The target is a glutaredoxin domain-containing protein, with this sequence: MNVKVYSKVNCFPCKLTKRWLSEHNVNYDYEEFDPKEEADYAVVRERLMEYGFMSFPVVTITDDENNVINKWSGFAPNKLKSLIK

The starting nanobody, numbered sequentially along its chain, is: DVQLVESGGGLVQPGGSLRLSCAASGRTVSDDDMGWFRQAPGKEREFVVAINWDGEIQDAVSLEGRFTISRDNAKNTVYLQINSLRPEDTAVYYCASDERRDTDGGDEDWGKLYWGQGTLVTVSS

This is the structural model for those sequences.
């Protein structure tokens, strides 16, 4: 199970999501995009819109075969709790 | 001892406006990233708007700019101005303070996150 957080520079709910995962010892990949880097940011933003999300952070959970098993946007403690048993 | 106390909630009619206050003690609001969140019954707590320690503002795009954060450093207080209120804005509104850290992407166990007790806003005709 792989946890990935897509974020942008100066994003309070992104920071809260990262902090929550770290404080609960959940391993995660964290990618931070700068809106000033237009080409890279536009590609990621378009991909996230295909998930139906317009805002950061976006969290994705993939299995070991890279299938997306869950995804959401925003700081969501109740959904984050599902990552710890 | 850190405390965030929200106030200013109440019953308002659709289309109305309301200003919420978050009075801080134990922390200086200009040292932290300050934000507003809300939680309707049975829903996740969701991000509304934030002001970073350097004054940069971030708002939730889905709220269409109806929510404005401001900071009064002399009163150590953060405000949330809510305009064009709709019934779906009914929620408990929470102030949050995230202690700023000097680290660049390493360990996040340095700062503390503080929440207020919340103030209820009810939008009903």
């Amino acid at each position: 199970m792989n946890v990935k957080v897509y974020s942008k520079v100066n994003c309070f709910p992104c920071k809260l999501t990262k902090r929550w995962l770290s404080e609960h010892n959940v391993n995660y990949d964290y990618e931070e995009f700068d809106p000033k880097e237009e080409a890279d940011y536009a590609v990621v933003r378009e991909r996230l819109m295909e998930y139906g999300f317009m805002s950061f952070p976006v969290v994705t959970i993939t299995d070991d075969e890279n299938n997306v098993i869950n995804k959401w946007s925003g700081f969501a403690p109740n959904k984050l709790k599902s990552l710890i048993k | 001892d850190v405390q965030l106390v929200e106030s200013g909630g109440g019953l308002v009619q659709p289309g109305g406006s309301l200003r919420l206050s978050c009075a801080a003690s134990g922390r200086t609001v200009s040292d932290d990233d300050m934000g507003w969140f809300r939680q309707a019954p049975g829903k996740e707590r969701e991000f509304v708007v934030a002001i970073n320690w350097d004054g940069e503002i971030q708002d939730a795009v889905s709220l269409e700019g109806r929510f404005t954060i401001s900071r009064d450093n002399a009163k150590n207080t953060v405000y949330l101005q809510i305009n064009s209120l709709r019934p779906e804005d009914t929620a408990v509104y929470y102030c949050a303070s995230d202690e700023r850290r000097d680290t660049d992407g390493g360990d996040e166990d340095w700062g503390k996150l503080y929440w207020g007790q919340g103030t209820l806003v009810t939008v009903s005709s």

All structures here, and all verdicts on whether a mutation strengthens, weakens or maintains binding, are computed rather than measured.

What do N52Y, K112R and L113F do to the starting nanobody? Together they are predicted to be harmless but bring no gain, so the start remains the running best. In CDR2, N52 only grazes the target's N10, whereas Y52 hydrogen-bonds to the target backbone at N10, C11 and F12. In CDR3, F113 adds target F12 to leucine's contacts with target L16 and R19, and R112 hardly engages. The added contacts do not translate into a better result.

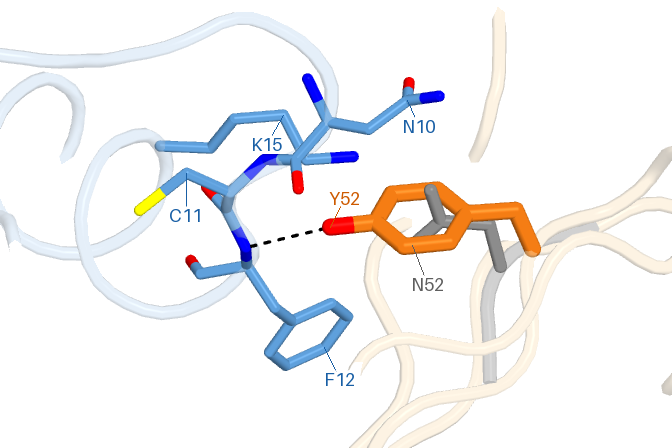
N52Y is shown near target N10, C11, F12 and K15, with the old side chain gray, the new one orange and target residues blue. The close-ups each come from a single predicted structure, whose polar contacts are dashed; only those that persist from model to model count as bonds in the text.

How does the starting design respond to D33E and A96P? The pair is computed to be favorable and gives a new running best. In CDR1, glutamate keeps aspartate's salt bridge to target K15 and its packing against target F12. Proline in CDR3 rests against F12, which alanine only brushed, and framework F47 now meets the same ring. A snugger nonpolar enclosure for F12 is a plausible reason, though neither mutation is tested alone.

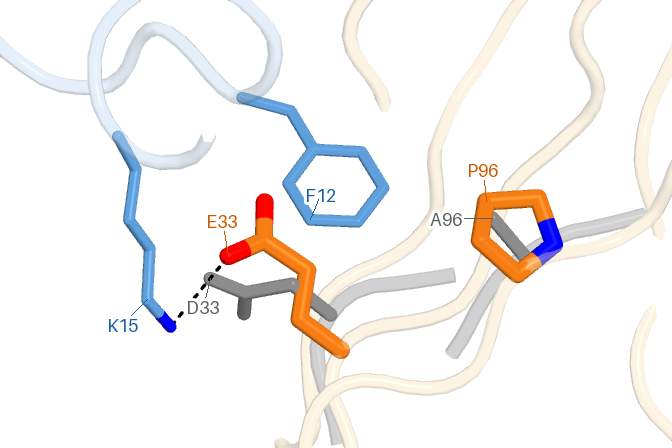
D33E and A96P are shown with target F12 and K15.

What happens when CDR3 takes on leucines through D98L, D109L and W110L? The design is predicted to bind more tightly, and all three mutations are carried forward. Position 98 gives up salt bridges to target K15 and R19, while its leucine packs against target F12 and K15. L110 retains only R19 of the tryptophan's target partners K18, R19 and S22, and position 109 makes no lasting contact either way. Nonpolar surface beside F12 may be worth more than salt bridges, whose charges must shed water to form.

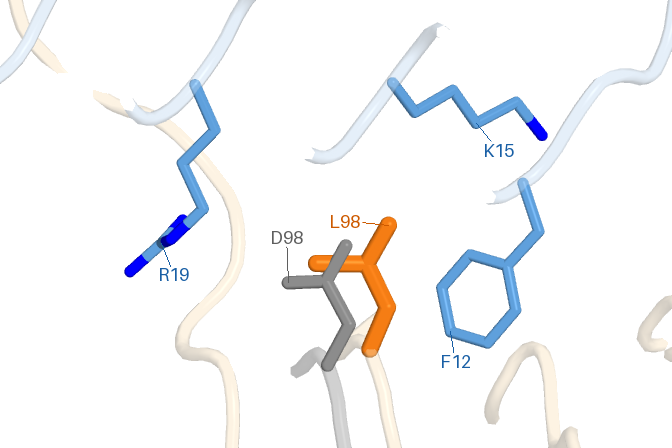
D98L is shown beside target F12, K15 and R19.

Where does a design with G35T, Q58V and P96K stand? It scores below the running best and docks differently. K96 loses proline's packing against target F12 and lies near the like charge of target R19. V58 in CDR2 exchanges glutamine's hydrogen bonds for nonpolar contacts with target F12, P13, L16 and F75, while T35 in CDR1 has no stable partner. Charge repulsion and lost hydrogen bonds could both contribute.

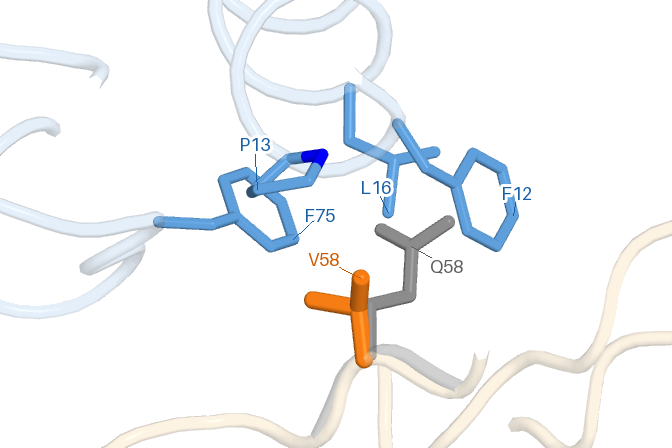
Q58V is shown with target F12, P13, L16 and F75, with the old binder laid onto the new pose.

What about Q58V paired with E56S, both in CDR2? The calculation disfavors this design. Q58 hydrogen-bonds to the backbone of target N10 and F12, which valine's side chain cannot do; it simply leans on N10. The shorter S56 also loses glutamate's hydrogen bond to N10, and binder F47 parts from target F12. This target loop appears to prefer a polar partner able to reach it.

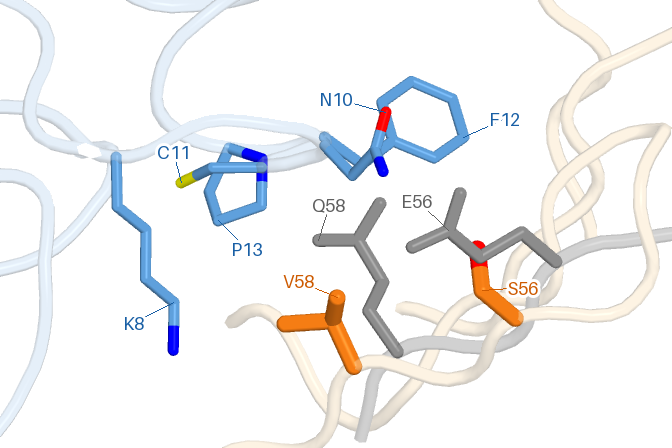
Q58V and E56S are shown near target K8 and N10 through P13.

How do M34V, E56R and Q58D fare together? They are favored by the calculation and join the running best. D58 forms a salt bridge with target K8 while keeping a hydrogen bond to the backbone of target F12. R56 lies against target N10 without glutamate's hydrogen bond, but the backbone of binder I57 gains one to N10. V34 in CDR1 has no regular target contact. The new charge pair may be what outweighs some packing lost at binder F37, L113 and W115.

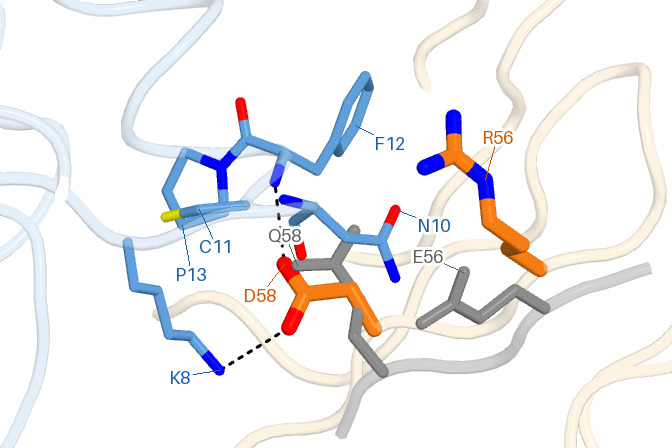
Q58D and E56R are shown near target K8 and N10 through P13.

What follows from E33R, G35S and L109F? The design is predicted to bind far more weakly, and no reliable docking arrangement emerges. In the running best, E33 pairs with target K15, G35 lies at the edge of target F12, and L109 skims target S22. Arginine would face a like charge and serine might crowd the ring, but these are inferences from the earlier structure.

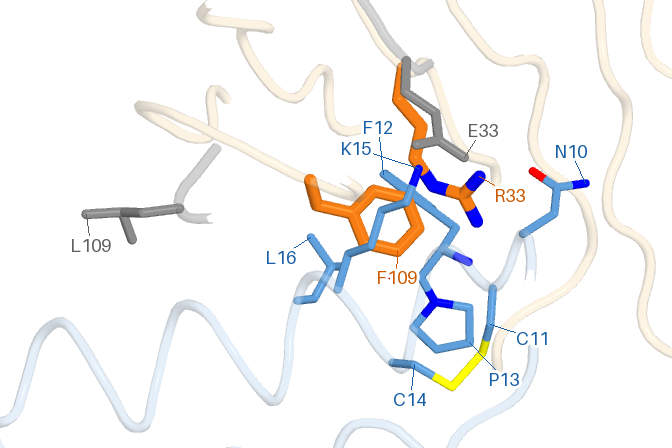
L109F and E33R are laid onto the earlier design's pose, with target N10 through L16 drawn.

What is the effect of adding aromatic rings with G35F and N52W? It is computed to be strongly unfavorable. The original G35 just reaches target F12, and N52 just reaches target N10 and K15. The new complex is too uncertain to read contacts from. Light contact need not mean spare room, and since a design with tyrosine at 52 was tolerated, crowding at 35 is a reasonable suspicion.

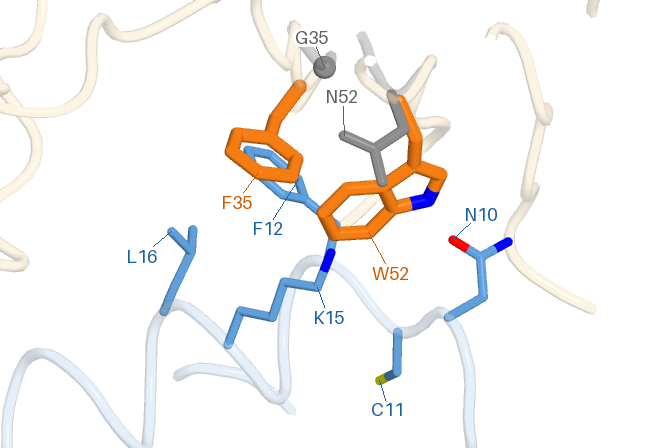
N52W and G35F are laid onto the earlier design's pose near target N10, F12, K15 and L16.

How does the more acidic combination R56E, D107E and K112D compare? It scores level with the running best, which stays in place. E56 only brushes target N10, where arginine packed. In CDR3, E107 loses a faint contact with target K18, and position 112 stays on the fringe of target R19. Even reversed charges seem to matter little at these loosely engaged sites.

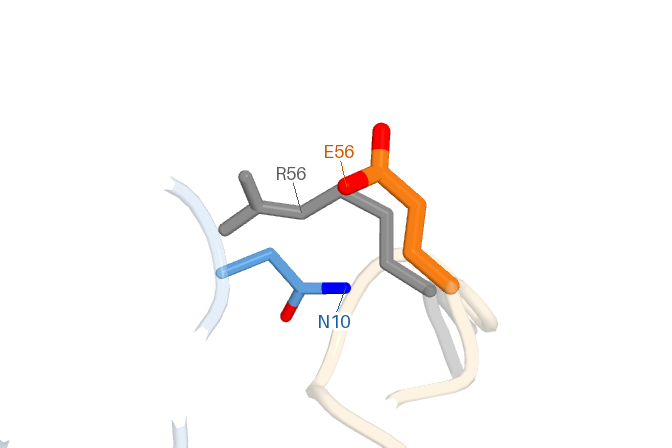
R56E is shown beside target N10.

What do the CDR3 mutations T103I and D107Q contribute? They are computed to be neutral and are not kept. Neither threonine nor isoleucine at 103 holds on to the target, and Q107 grazes target K18 just as aspartate did. Binder L113 regains contact with target R19, but the mutated side chains appear too peripheral to count.

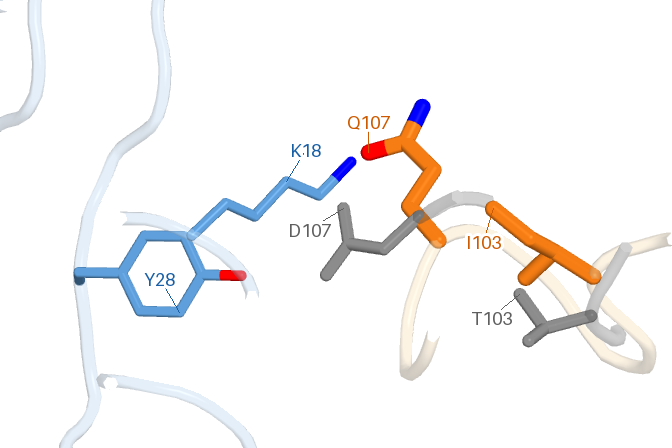
D107Q and T103I are shown with target K18 and Y28.

What happens when CDR2 receives I57V and D58T? The pair is predicted to be harmful. Threonine hydrogen-bonds to the backbone of target N10, but it loses aspartate's salt bridge to target K8 and hydrogen bond to the backbone of target F12. The bond from the backbone of position 57 to N10 also disappears. Packing recovered at binder F37, L113 and W115 apparently cannot replace this polar network.

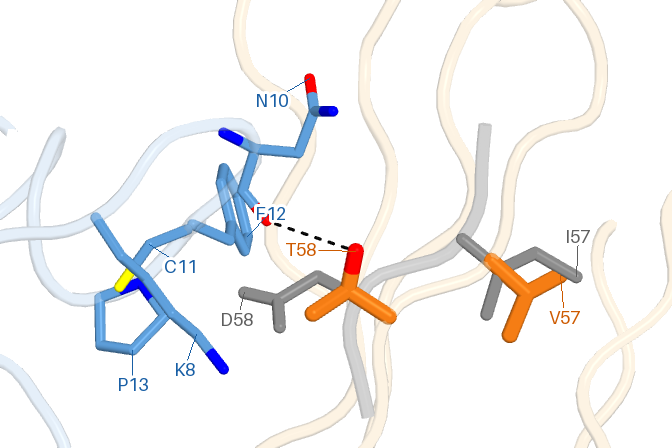
D58T and I57V are shown near target K8 and N10 through P13.

How does trading leucines for charges, with L109R and L113D, work out? Predicted binding is about the same, so the running best stands. D113 still lies against target L16 and gains a salt bridge to target R19, but it also approaches the negative charge of target E23. Attraction and repulsion may roughly cancel. R109 finds no lasting partner, where leucine had only a glancing contact with target S22.

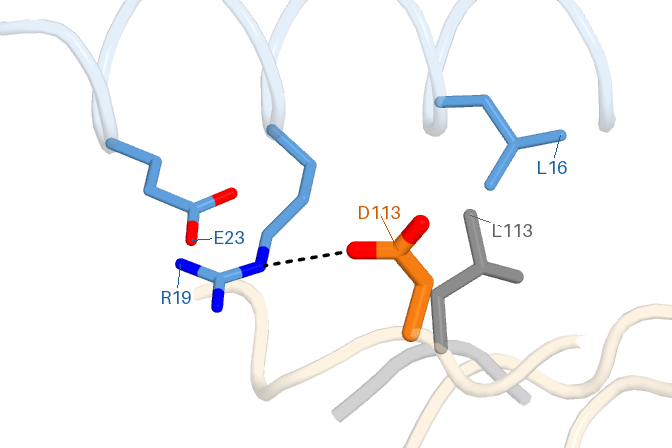
L113D is shown with target L16, R19 and E23.

What do R56I and L98F bring? The design scores below the running best. F98 reaches target K15 and R19 as well as F12, and I56 rests on target N10 as arginine did. Meanwhile, binder I57 loses its backbone hydrogen bond to N10, and D58 loses its packing against target C11. The larger ring may gain its contacts at the expense of the CDR2 fit, although the mutation at 56 could also be responsible.

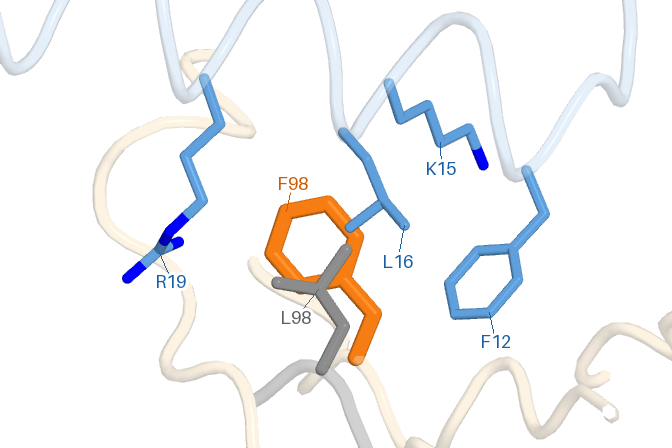
L98F is shown among target F12, K15, L16 and R19.

How does L109R do when accompanied by R100I? This design scores above the running best and replaces it. Neither new CDR3 side chain contacts the target consistently; previously, R100 did not either, and L109 merely skimmed target S22. Binder L113 gains packing against target R19, but that also occurs in designs that do not improve. The contacts leave this result unexplained.

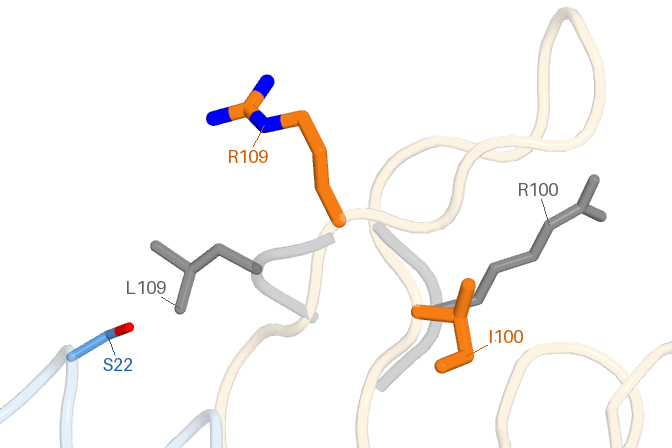
L109R and R100I are shown with target S22.

What comes of E33M, D58Y and L98W? The calculation strongly disfavors them and cannot place the binder with confidence. The mutations remove the acids that pair with the target's lysines, E33 with K15 and D58 with K8. They also put a bulky ring where L98 fits against target F12 and L16. Lost charge pairing and crowding are both plausible causes.

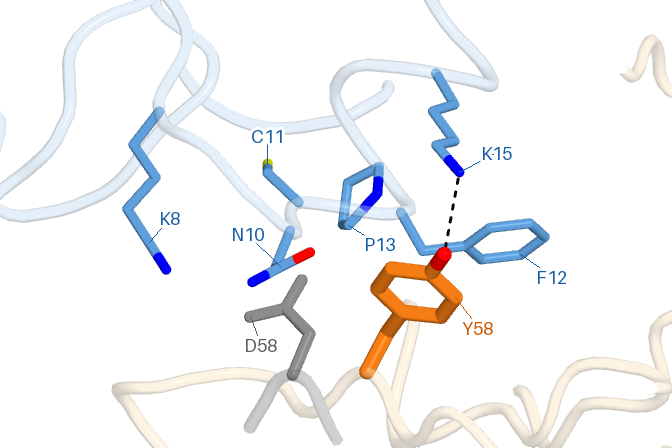
D58Y is shown near target K8, N10 through P13, and K15.

How do G35A and K112F affect the running best? The resulting design is predicted to bind more weakly. Alanine's methyl group packs against target F12, which glycine only approached, and F112 remains as marginal to target R19 as lysine was. The contacts show no obvious penalty. Glycine may allow a backbone shape or close approach that alanine disturbs, but its role is not isolated here.

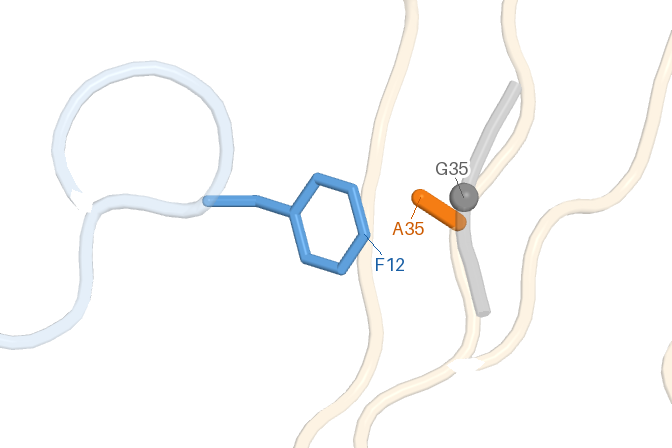
G35A is shown beside target F12.

What is the result of combining G35S, A50L and R56K? The combination is predicted to be very harmful, with no trustworthy model of the complex. In the running best, A50 of CDR2 packs against target F12 and G35 borders it, so enlarging both could squeeze the ring out. Lysine at 56 preserves the positive charge that arginine holds near target K15 and seems a less likely cause.

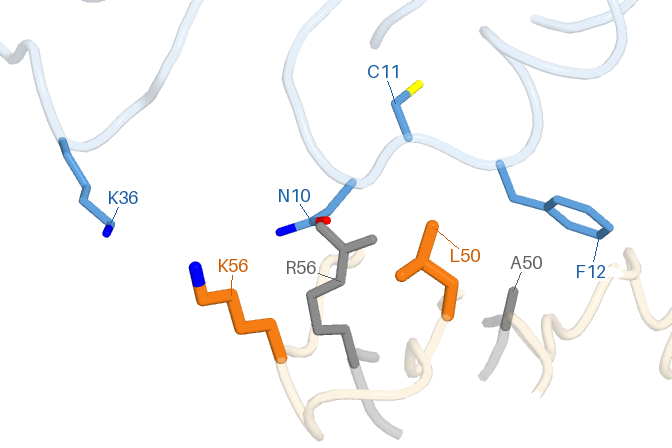
A50L and R56K are shown with target N10, C11, F12 and K36.

What happens with E33R and G35S alongside G111R? The design scores far below the running best, and its placement on the target is unresolved. Reversing the charge at 33 removes the acid paired with target K15, and serine again adds bulk beside target F12. G111 in CDR3 hydrogen-bonds through its backbone to target R19, so an arginine there could bring further repulsion.

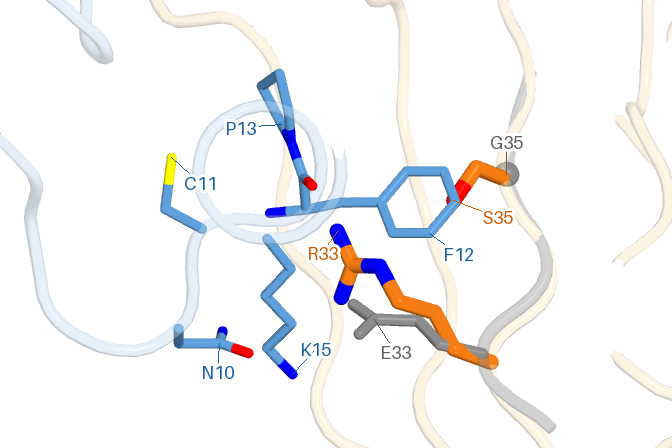
E33R and G35S are laid onto the earlier design's pose near target N10 through P13 and K15.

How do N52D, L98Y and G111Y perform? They are computed to be highly unfavorable. Y111 lies against target E23 and lacks glycine's backbone hydrogen bond to target R19. Binder L113 also loses R19, and binder E108 loses its salt bridge to target K15. Y98 keeps leucine's target partners, F12 and L16, while position 52 shifts its faint contact from target K15 to N10. The tyrosines may disturb how CDR3 sits on the target helix.

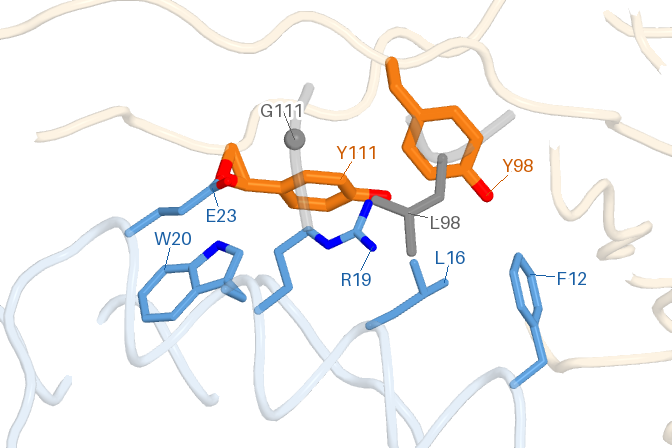
L98Y and G111Y are shown with target F12, L16, R19, W20 and E23, with the old binder laid onto the new pose.

The best design overall is the one completed by R100I and L109R, and it scores far above the start. Relative to the starting nanobody, it carries D33E, M34V, E56R, Q58D, A96P, D98L, R100I, D109R and W110L.

Its sequence is: DVQLVESGGGLVQPGGSLRLSCAASGRTVSDDEVGWFRQAPGKEREFVVAINWDGRIDDAVSLEGRFTISRDNAKNTVYLQINSLRPEDTAVYYCPSLEIRDTDGGDERLGKLYWGQGTLVTVSS

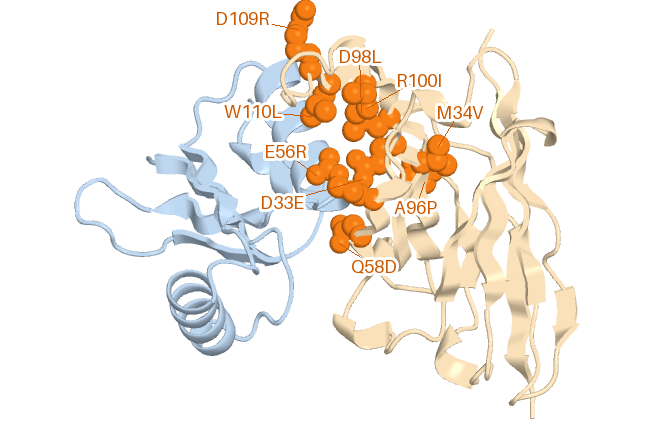
The whole final complex is shown with the target pale blue, the binder pale orange and the side chains that differ from the start as orange spheres.

The predictions favor a binder that surrounds target F12 and nearby P13 and L16 with closely fitting nonpolar side chains: framework F37 and F47, a small A50, and P96, L98 and L113 in CDR3. Around this patch they favor acids facing the target's lysines, with binder E33 and E108 at K15 and binder D58 at K8. Hydrogen bonds complete the fit, from D58 to the backbone of target F12, from the I57 backbone to target N10, and from the G111 backbone to target R19.

Because the mutations come in groups, preferences at single positions remain inferences. The predictions favor keeping glycine at binder positions 35 and 111, and avoiding aromatic rings at 98, bulk at 50, positive charge at 33 or 96, and loss of the aspartate at 58. Positions 103, 107 and 109 appear more permissive. Extra contacts alone are a poor guide, especially when they come at the cost of the polar bonds to target K8 and the N10 to F12 stretch.